User: The target is a fimbrial protein from Gammaproteobacteria: ALEGTEFARAQLSEAMTLASGLKTKVSDIFSQDGSCPANTAATAGIEKDTDINGKYVAKVTTGGTAAASGGCTIVATMKASDVATPLRGKTLTLTLGNADKGSYTWACTSNADNKYLPKTCQTATTTTP

The starting minibinder is: GGGSEDEDDGYTEEEKKRLMFTAKFFAKNATKNPDNDKLFAPNSPIMKEGREIIEKYKKNPPKGKYADKAKEYLKIIEAHIKKMEAKAQ

The two are predicted to dock like this:
Amino acid sequence: ALEGTEFARAQLSEAMTLASGLKTKVSDIFSQDGSCPANTAATAGIEKDTDINGKYVAKVTTGGTAAASGGCTIVATMKASDVATPLRGKTLTLTLGNADKGSYTWACTSNADNKYLPKTCQTATTTTP
Amino acid sequence: GGGSEDEDDGYTEEEKKRLMFTAKFFAKNATKNPDNDKLFAPNSPIMKEGREIIEKYKKNPPKGKYADKAKEYLKIIEAHIKKMEAKAQ
């Protein structure tokens, strides 16, 4: 079996796919209600977080703190076992933004190493502030 | 004074729509969820937006068809921010 970067990237691809699958439902709720759904139990057409899982993903949790600019989050959490060691327990987070500017965006962040992440989720070179 | 019609306030229509959207968003939540401590924590995104809207209005109040509604929302926002900041002391 593949144990290197290729295998880890495939596992994170599942996380991105599952998290992205909730973008429309979360953004619809936000646009209608001005709130961020939290799926610790099934809510508003979104399954309970632990029921949204995959081969490598333990759960997908919606949440965040609403503001006019967005603030809702979708967090995919990697399993603690049966995944590449550097990804165990790591998360991939999609955050809703630009809602007050007429066009929703979903920013991707993660605490996994950049070498395993899609380029759009990689940490850029930091510039203070 | 004088009876001039719609005056230029330096905002585009898009800017006015966004000002109104943000002001309404805060005001609606302050009315429906006034004691939501997570939402209205002092450094929360909605509180930062509220302070920015207040500062923008003080610098340049919107004119025209949105003027009265903007004043209404901003009174609600200012009162709620004062309440939440006092509560956090």

Expert: All structures and binding changes here are computational predictions, not observations.

User: Take the variant R18G+N29G+P45D. On the binder, R18 packs against target D100 and K101, N29 grazes G34, and P45 rests on T65. Would it bind better?

Expert: Probably not; it looks far worse, with no reliable pose. Two glycines may loosen the first helix, though no mutation is isolated.

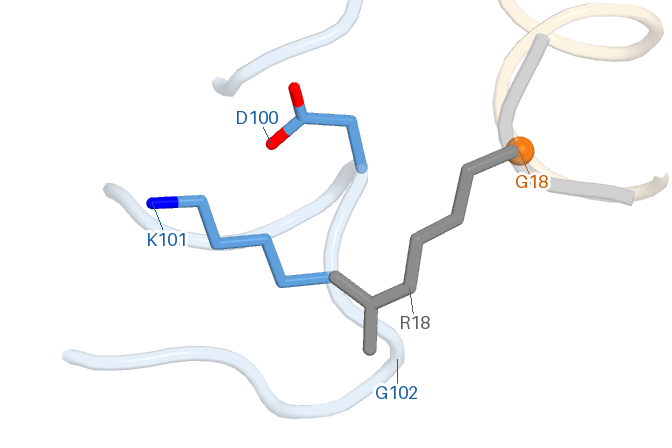
R18G overlaid on the earlier pose near target D100 and K101, with the old side chain gray, the new orange and target residues blue. Only one of the repeated predictions is pictured each time, with dashes for its possible hydrogen bonds; a bond that most other predictions lack is treated as absent in the text.

User: Is binding gained or reduced with F21L+K38H+P45S? F21 lies against target A68 and D100, K38 brushes G64 and T65, and P45 meets T65.

Expert: Sharply reduced, in the prediction, and placement is uncertain. Leucine may cover that surface less well than a flat ring.

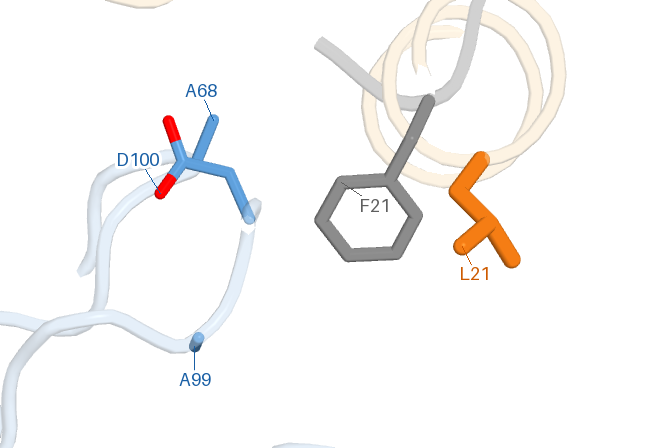
F21L near target A68, A99 and D100.

User: N29 grazes target G34, I46 packs against A67, and E55 makes no lasting contact. With N29Q+I46L+E55A, would binding stay the same?

Expert: No, it is predicted to increase, making this the baseline. Q29 hydrogen-bonds to the backbone of target G34, plausibly through its longer reach. L46 still meets A67, and A55 stays clear. Binder K38 also gains a hydrogen bond to the target's G64 backbone and packs against T65. The mutations share the credit.

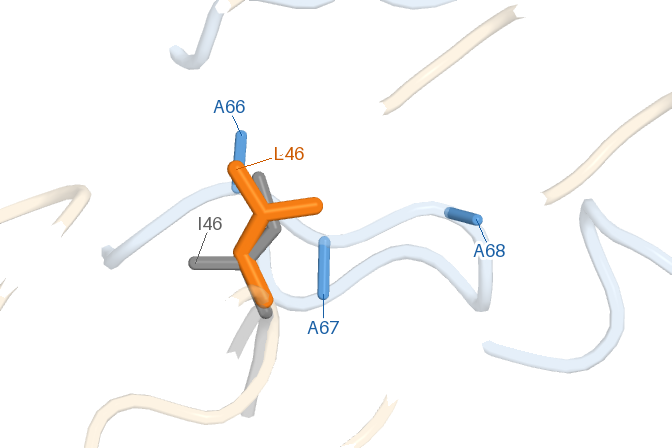
I46L beside target A66, A67 and A68.

User: Would R18L+F21K+Q29M improve it? R18 touches target D100 and K101, F21 touches A68 and D100, and Q29 bonds to G34.

Expert: Probably not; it looks much worse and has no dependable pose. Methionine cannot replace the amide's hydrogen bond, and losing the ring may add to the cost.

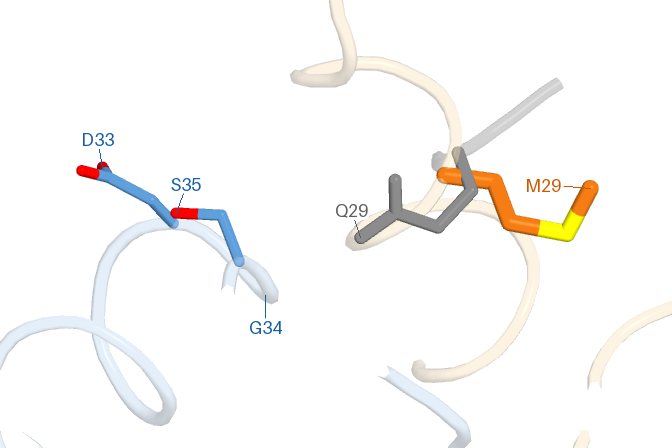
Q29M overlaid on the earlier pose near target G34.

User: L46 packs against target A67. Is binding gained or reduced with L46I alone?

Expert: Predicted binding is greatly reduced, with no clear docking. Isoleucine branches closer to the backbone and may fit less well. Yet the starting design docks with I46, so the contacts don't explain a drop this large.

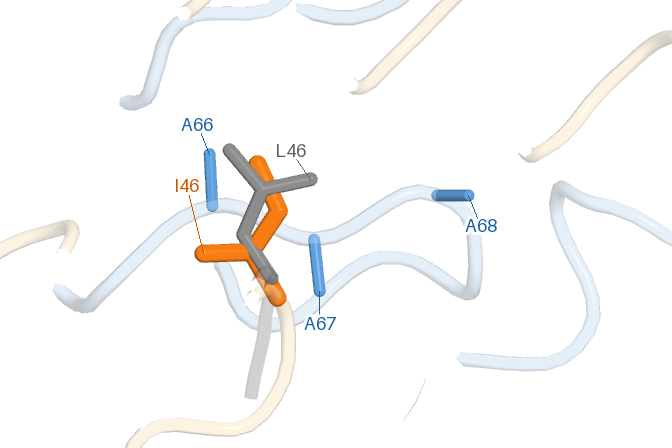
L46I beside target A66, A67 and A68.

User: F21 contacts target A68 and D100, P45 skims T65 and A67, and L46 meets A67. Would binding hold steady with F21R+P45Q+L46M?

Expert: No, it is expected to fall steeply, and the pose is unresolved. Three flexible side chains may pack less snugly than those they replace.

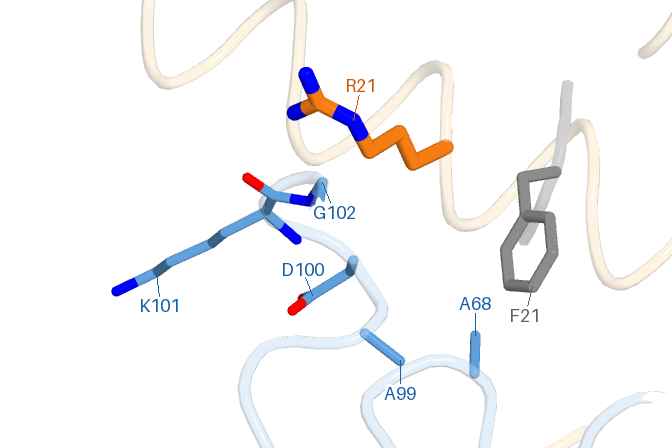
F21R near target A68, D100 and K101.

User: Would L46K, at the same contact with target A67, make a better binder?

Expert: Probably not; it looks far worse, without a trustworthy pose. Alanine's methyl group offers nothing to a charge, although isoleucine's result suggests that shape matters too.

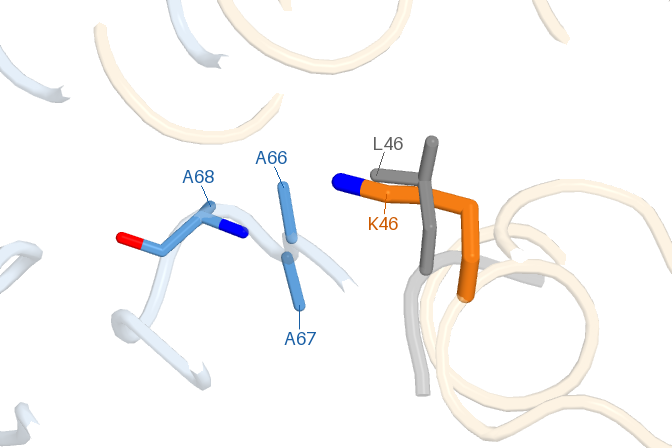
L46K overlaid on the earlier pose near target A67.

User: Is binding gained or reduced with R18K+L46I+E49L? R18 meets target D100 and K101, and L46 meets A67. E49 packs against A67 and A68 and hydrogen-bonds to the A68 and S69 backbone and the S69 side chain.

Expert: Heavily reduced, by prediction, with no settled pose. L46I alone does as much, so the cost of losing E49's hydrogen bonds is hidden.

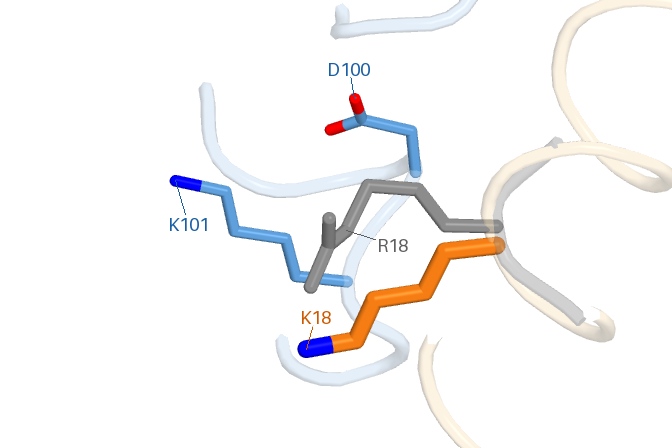
R18K overlaid on the earlier pose near target D100 and K101.

User: R18 touches target D100 and K101, F25 spans F30, G34 and A66 to A68, and E49 grips A67 to S69. Would R18Y+F25V+E49A leave binding unchanged?

Expert: No, a large decrease is predicted, and docking is uncertain. Shrinking both F25 and E49 probably strips away central packing and hydrogen bonds.

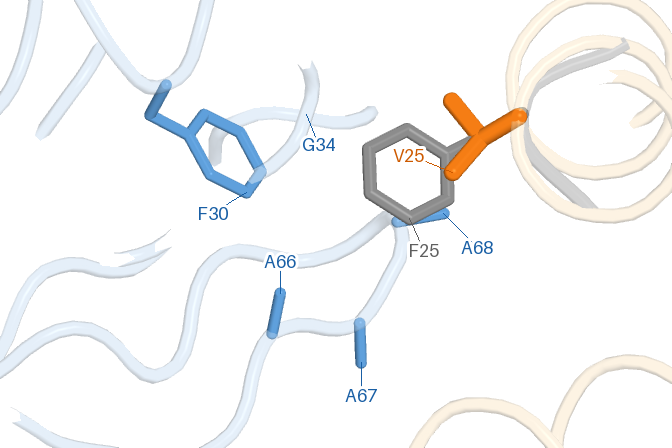
F25V overlaid on the earlier pose near target F30, G34 and A66 to A68.

User: Would F25S alone help, replacing the ring against target F30, G34 and A66 to A68?

Expert: Probably not; it looks much worse, with no convincing pose. Small, polar serine likely leaves this largely nonpolar patch uncovered.

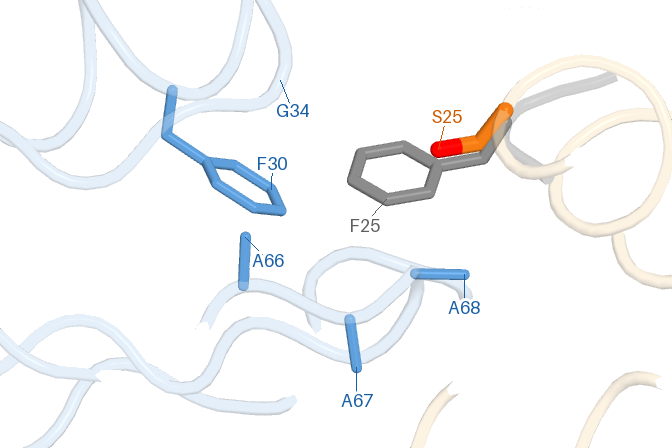
F25S overlaid on the earlier pose near target F30, G34 and A66 to A68.

User: L39 rests on target A66, L46 on A67, and E49 bonds to A68 and S69. Is binding gained or reduced with L39I+L46H+E49D?

Expert: Strongly reduced in the model, which cannot place the binder reliably. Histidine may suit the alanine poorly, and aspartate may fall short of glutamate's partners.

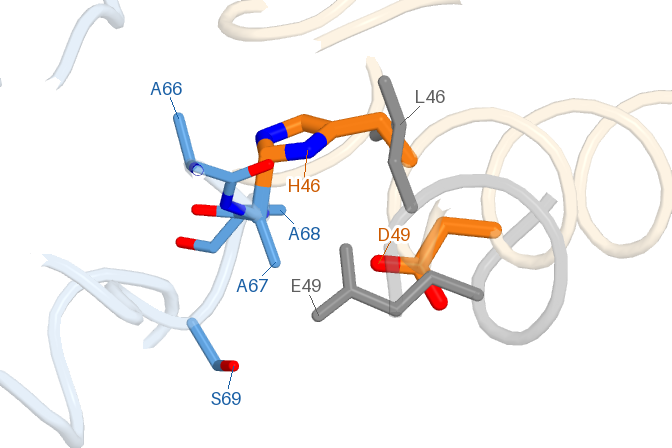
L46H+E49D near target A66 to S69.

User: Binder N33, in a loop, has no lasting target contact. If N33R were the only difference, would binding stay the same?

Expert: No, it is predicted to increase, and this becomes the baseline. R33 forms a salt bridge with target D33 and hydrogen-bonds to its backbone. Binder K32 gains a salt bridge to D33 too. Arginine's length and positive charge likely let it reach an acid that asparagine leaves unused.

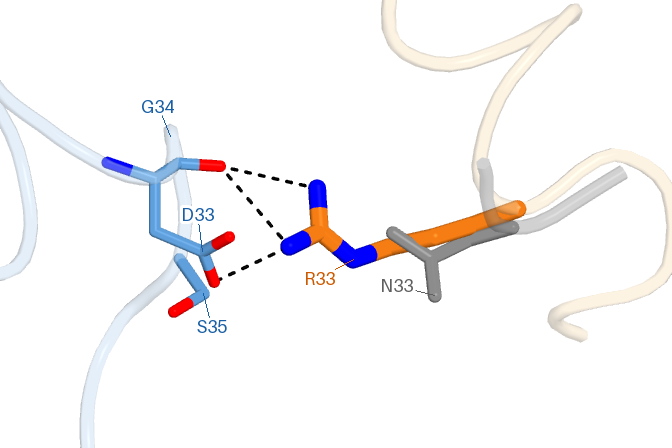
Binder N33R near target D33, G34 and S35.

User: Would F25Y+K38D+E49L improve on that? F25 covers target F30, G34, A67 and A68, K38 bonds to G64 and touches T65, and E49 bonds to A68 and S69.

Expert: Probably not; it looks far worse, and no pose is secure. Aspartate and leucine cannot make the same hydrogen bonds, and tyrosine's hydroxyl may crowd the patch.

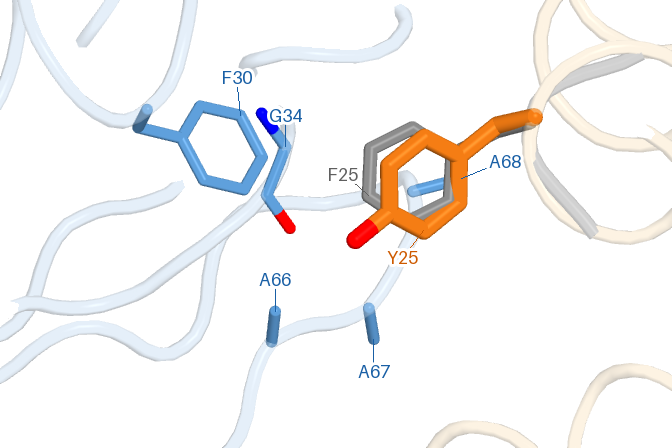
F25Y overlaid on the earlier pose near target F30, G34, A67 and A68.

User: Is binding gained or reduced with G3D+R18T+L74F? G3 and L74 make no steady target contact, while R18 packs against target D100 and K101, close to the lysine's like charge.

Expert: Gained, according to the prediction, so this is the new baseline. T18 keeps both contacts without the positive charge, which may relieve repulsion. Binder D3 and F74 stay off the target, but indirect contributions cannot be excluded.

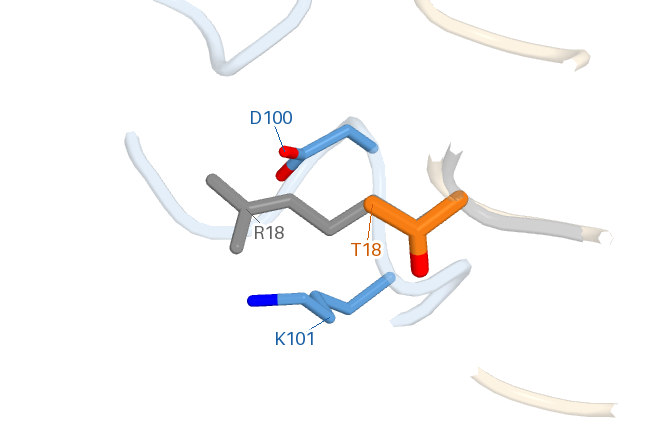
R18T beside target D100 and K101.

User: T18 meets target D100 and K101, F25 covers the patch around F30, and E49 bonds to A68 and S69. Would binding be unchanged with T18K+F25L+E49W?

Expert: No, it is expected to drop sharply, with placement unclear. Lysine restores the like charge, while the other mutations remove a ring and a hydrogen-bond acceptor. Any of these could contribute.

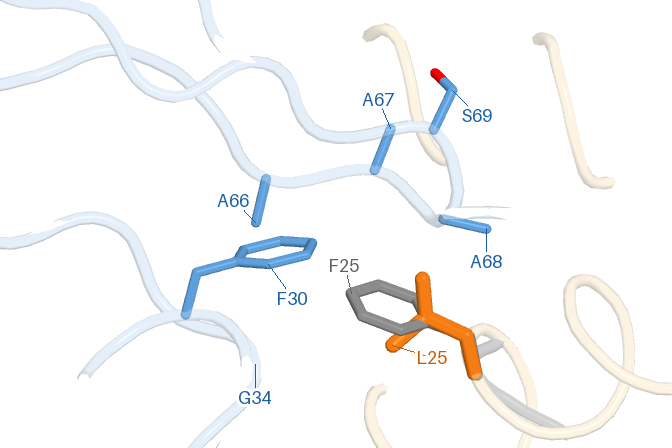
F25L overlaid on the earlier pose near target F30, G34, A67 and A68.

User: Would F25V+Q29N+K38F be better? F25 touches target F30, G34, A67 and A68, Q29 bonds to G34, and K38 rests on T65.

Expert: Probably not; it looks much worse, though it still docks. V25 reaches only target F30 and A68, N29 keeps the G34 bond, and F38 loses contact. Binder P45 and L46 leave A67, and E49 loses its bond to the S69 backbone. Binder F21 picks up target F30 and K28 picks up D33, apparently too little to offset the looser hold on the alanine loop.

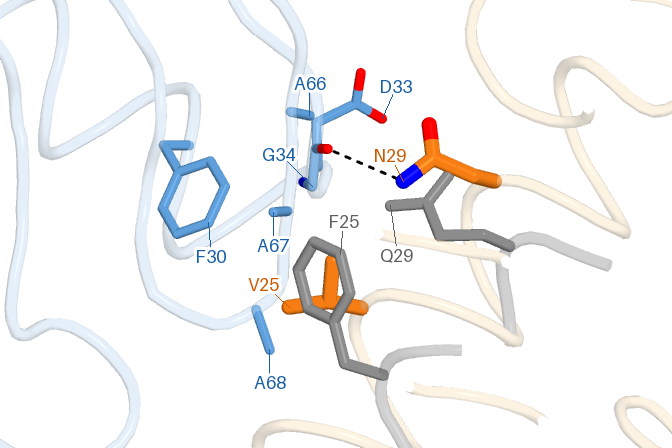
F25V+Q29N near target F30, G34, A67 and A68.

User: F21 lies against target A68, A99 and D100, F25 covers the F30 patch, and E49 bonds to A68 and S69. Is binding gained or reduced with F21W+F25Y+E49Q?

Expert: Greatly reduced, as modelled, with no firm pose. Two enlarged rings may crowd each other, and glutamine may hydrogen-bond less effectively than glutamate.

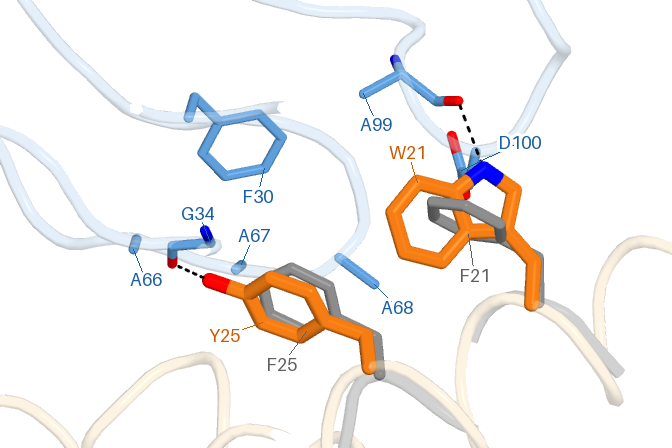
F21W+F25Y near target F30, A68 and D100.

User: Would binding stay level with F21L+Q29D+E49R? F21 meets target A68, A99 and D100, Q29 bonds to G34, and E49 to A68 and S69.

Expert: No, a steep fall is predicted, with no credible pose. Arginine donates hydrogen bonds where glutamate accepts them, and aspartate brings negative charge near target D33; either could hurt.

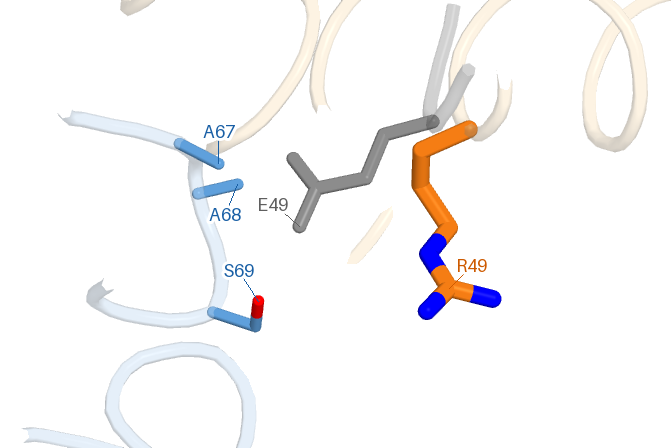
E49R overlaid on the earlier pose near target A67, A68 and S69.

User: Would F25Y+Q29L+E49D help? F25 covers the target's F30 patch, Q29 bonds to G34, and E49 to A68 and S69.

Expert: Probably not; it looks far worse, and docking is unresolved. Leucine lacks the amide and aspartate has less reach, so both hydrogen-bonding sites may suffer.

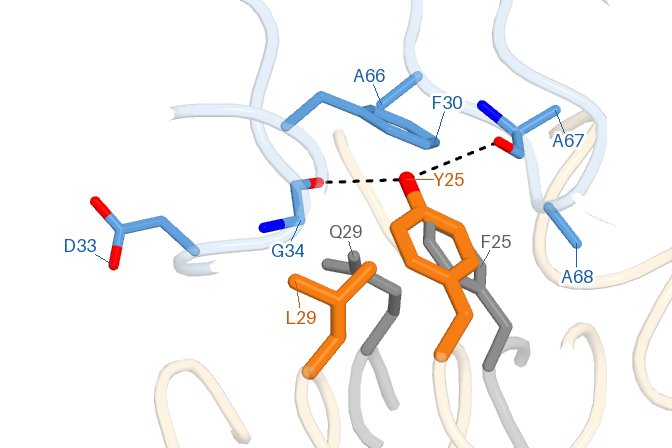
F25Y+Q29L near target F30, G34, A67 and A68.

User: Which design comes out best, and what does this target want?

Expert: The best carries G3D+R18T+N29Q+N33R+I46L+E55A+L74F. It has a confidently modelled interface and is predicted to bind far better than the start: GGDSEDEDDGYTEEEKKTLMFTAKFFAKQATKRPDNDKLFAPNSPLMKEGREIIAKYKKNPPKGKYADKAKEYFKIIEAHIKKMEAKAQ

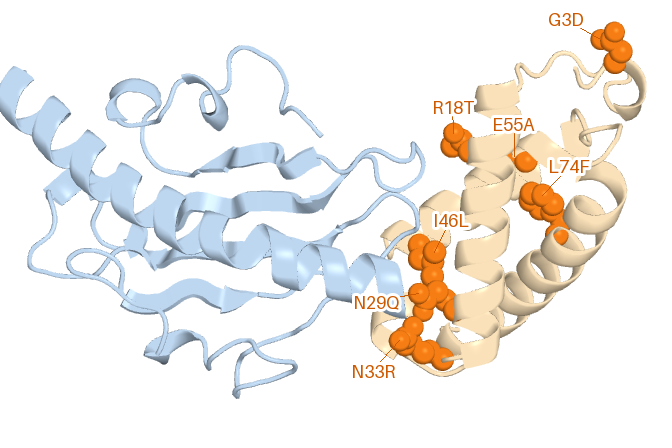
The final complex, with the target pale blue, the binder pale orange and side chains that differ from the start as orange spheres.

The predictions favor close nonpolar packing around the target's A66 to A68 loop and nearby F30. Binder F25 sits at the center and L46 covers A67, both supported by single mutations. F21, T22, L39 and P45 complete the packing, with K38 against target T65.

Around that core, the predictions favor E49 hydrogen-bonding to target A68 and S69, Q29 to the G34 backbone, and positive K32 and R33 pairing with target D33. Neutral T18 appears to suit the spot beside target K101. The evidence for positions 18, 21, 29 and 49 comes only from combined mutations, so it is less certain.

The predictions argue against shrinking F25, putting isoleucine or lysine at 46 and, more tentatively, replacing F21 or E49, even with similar residues.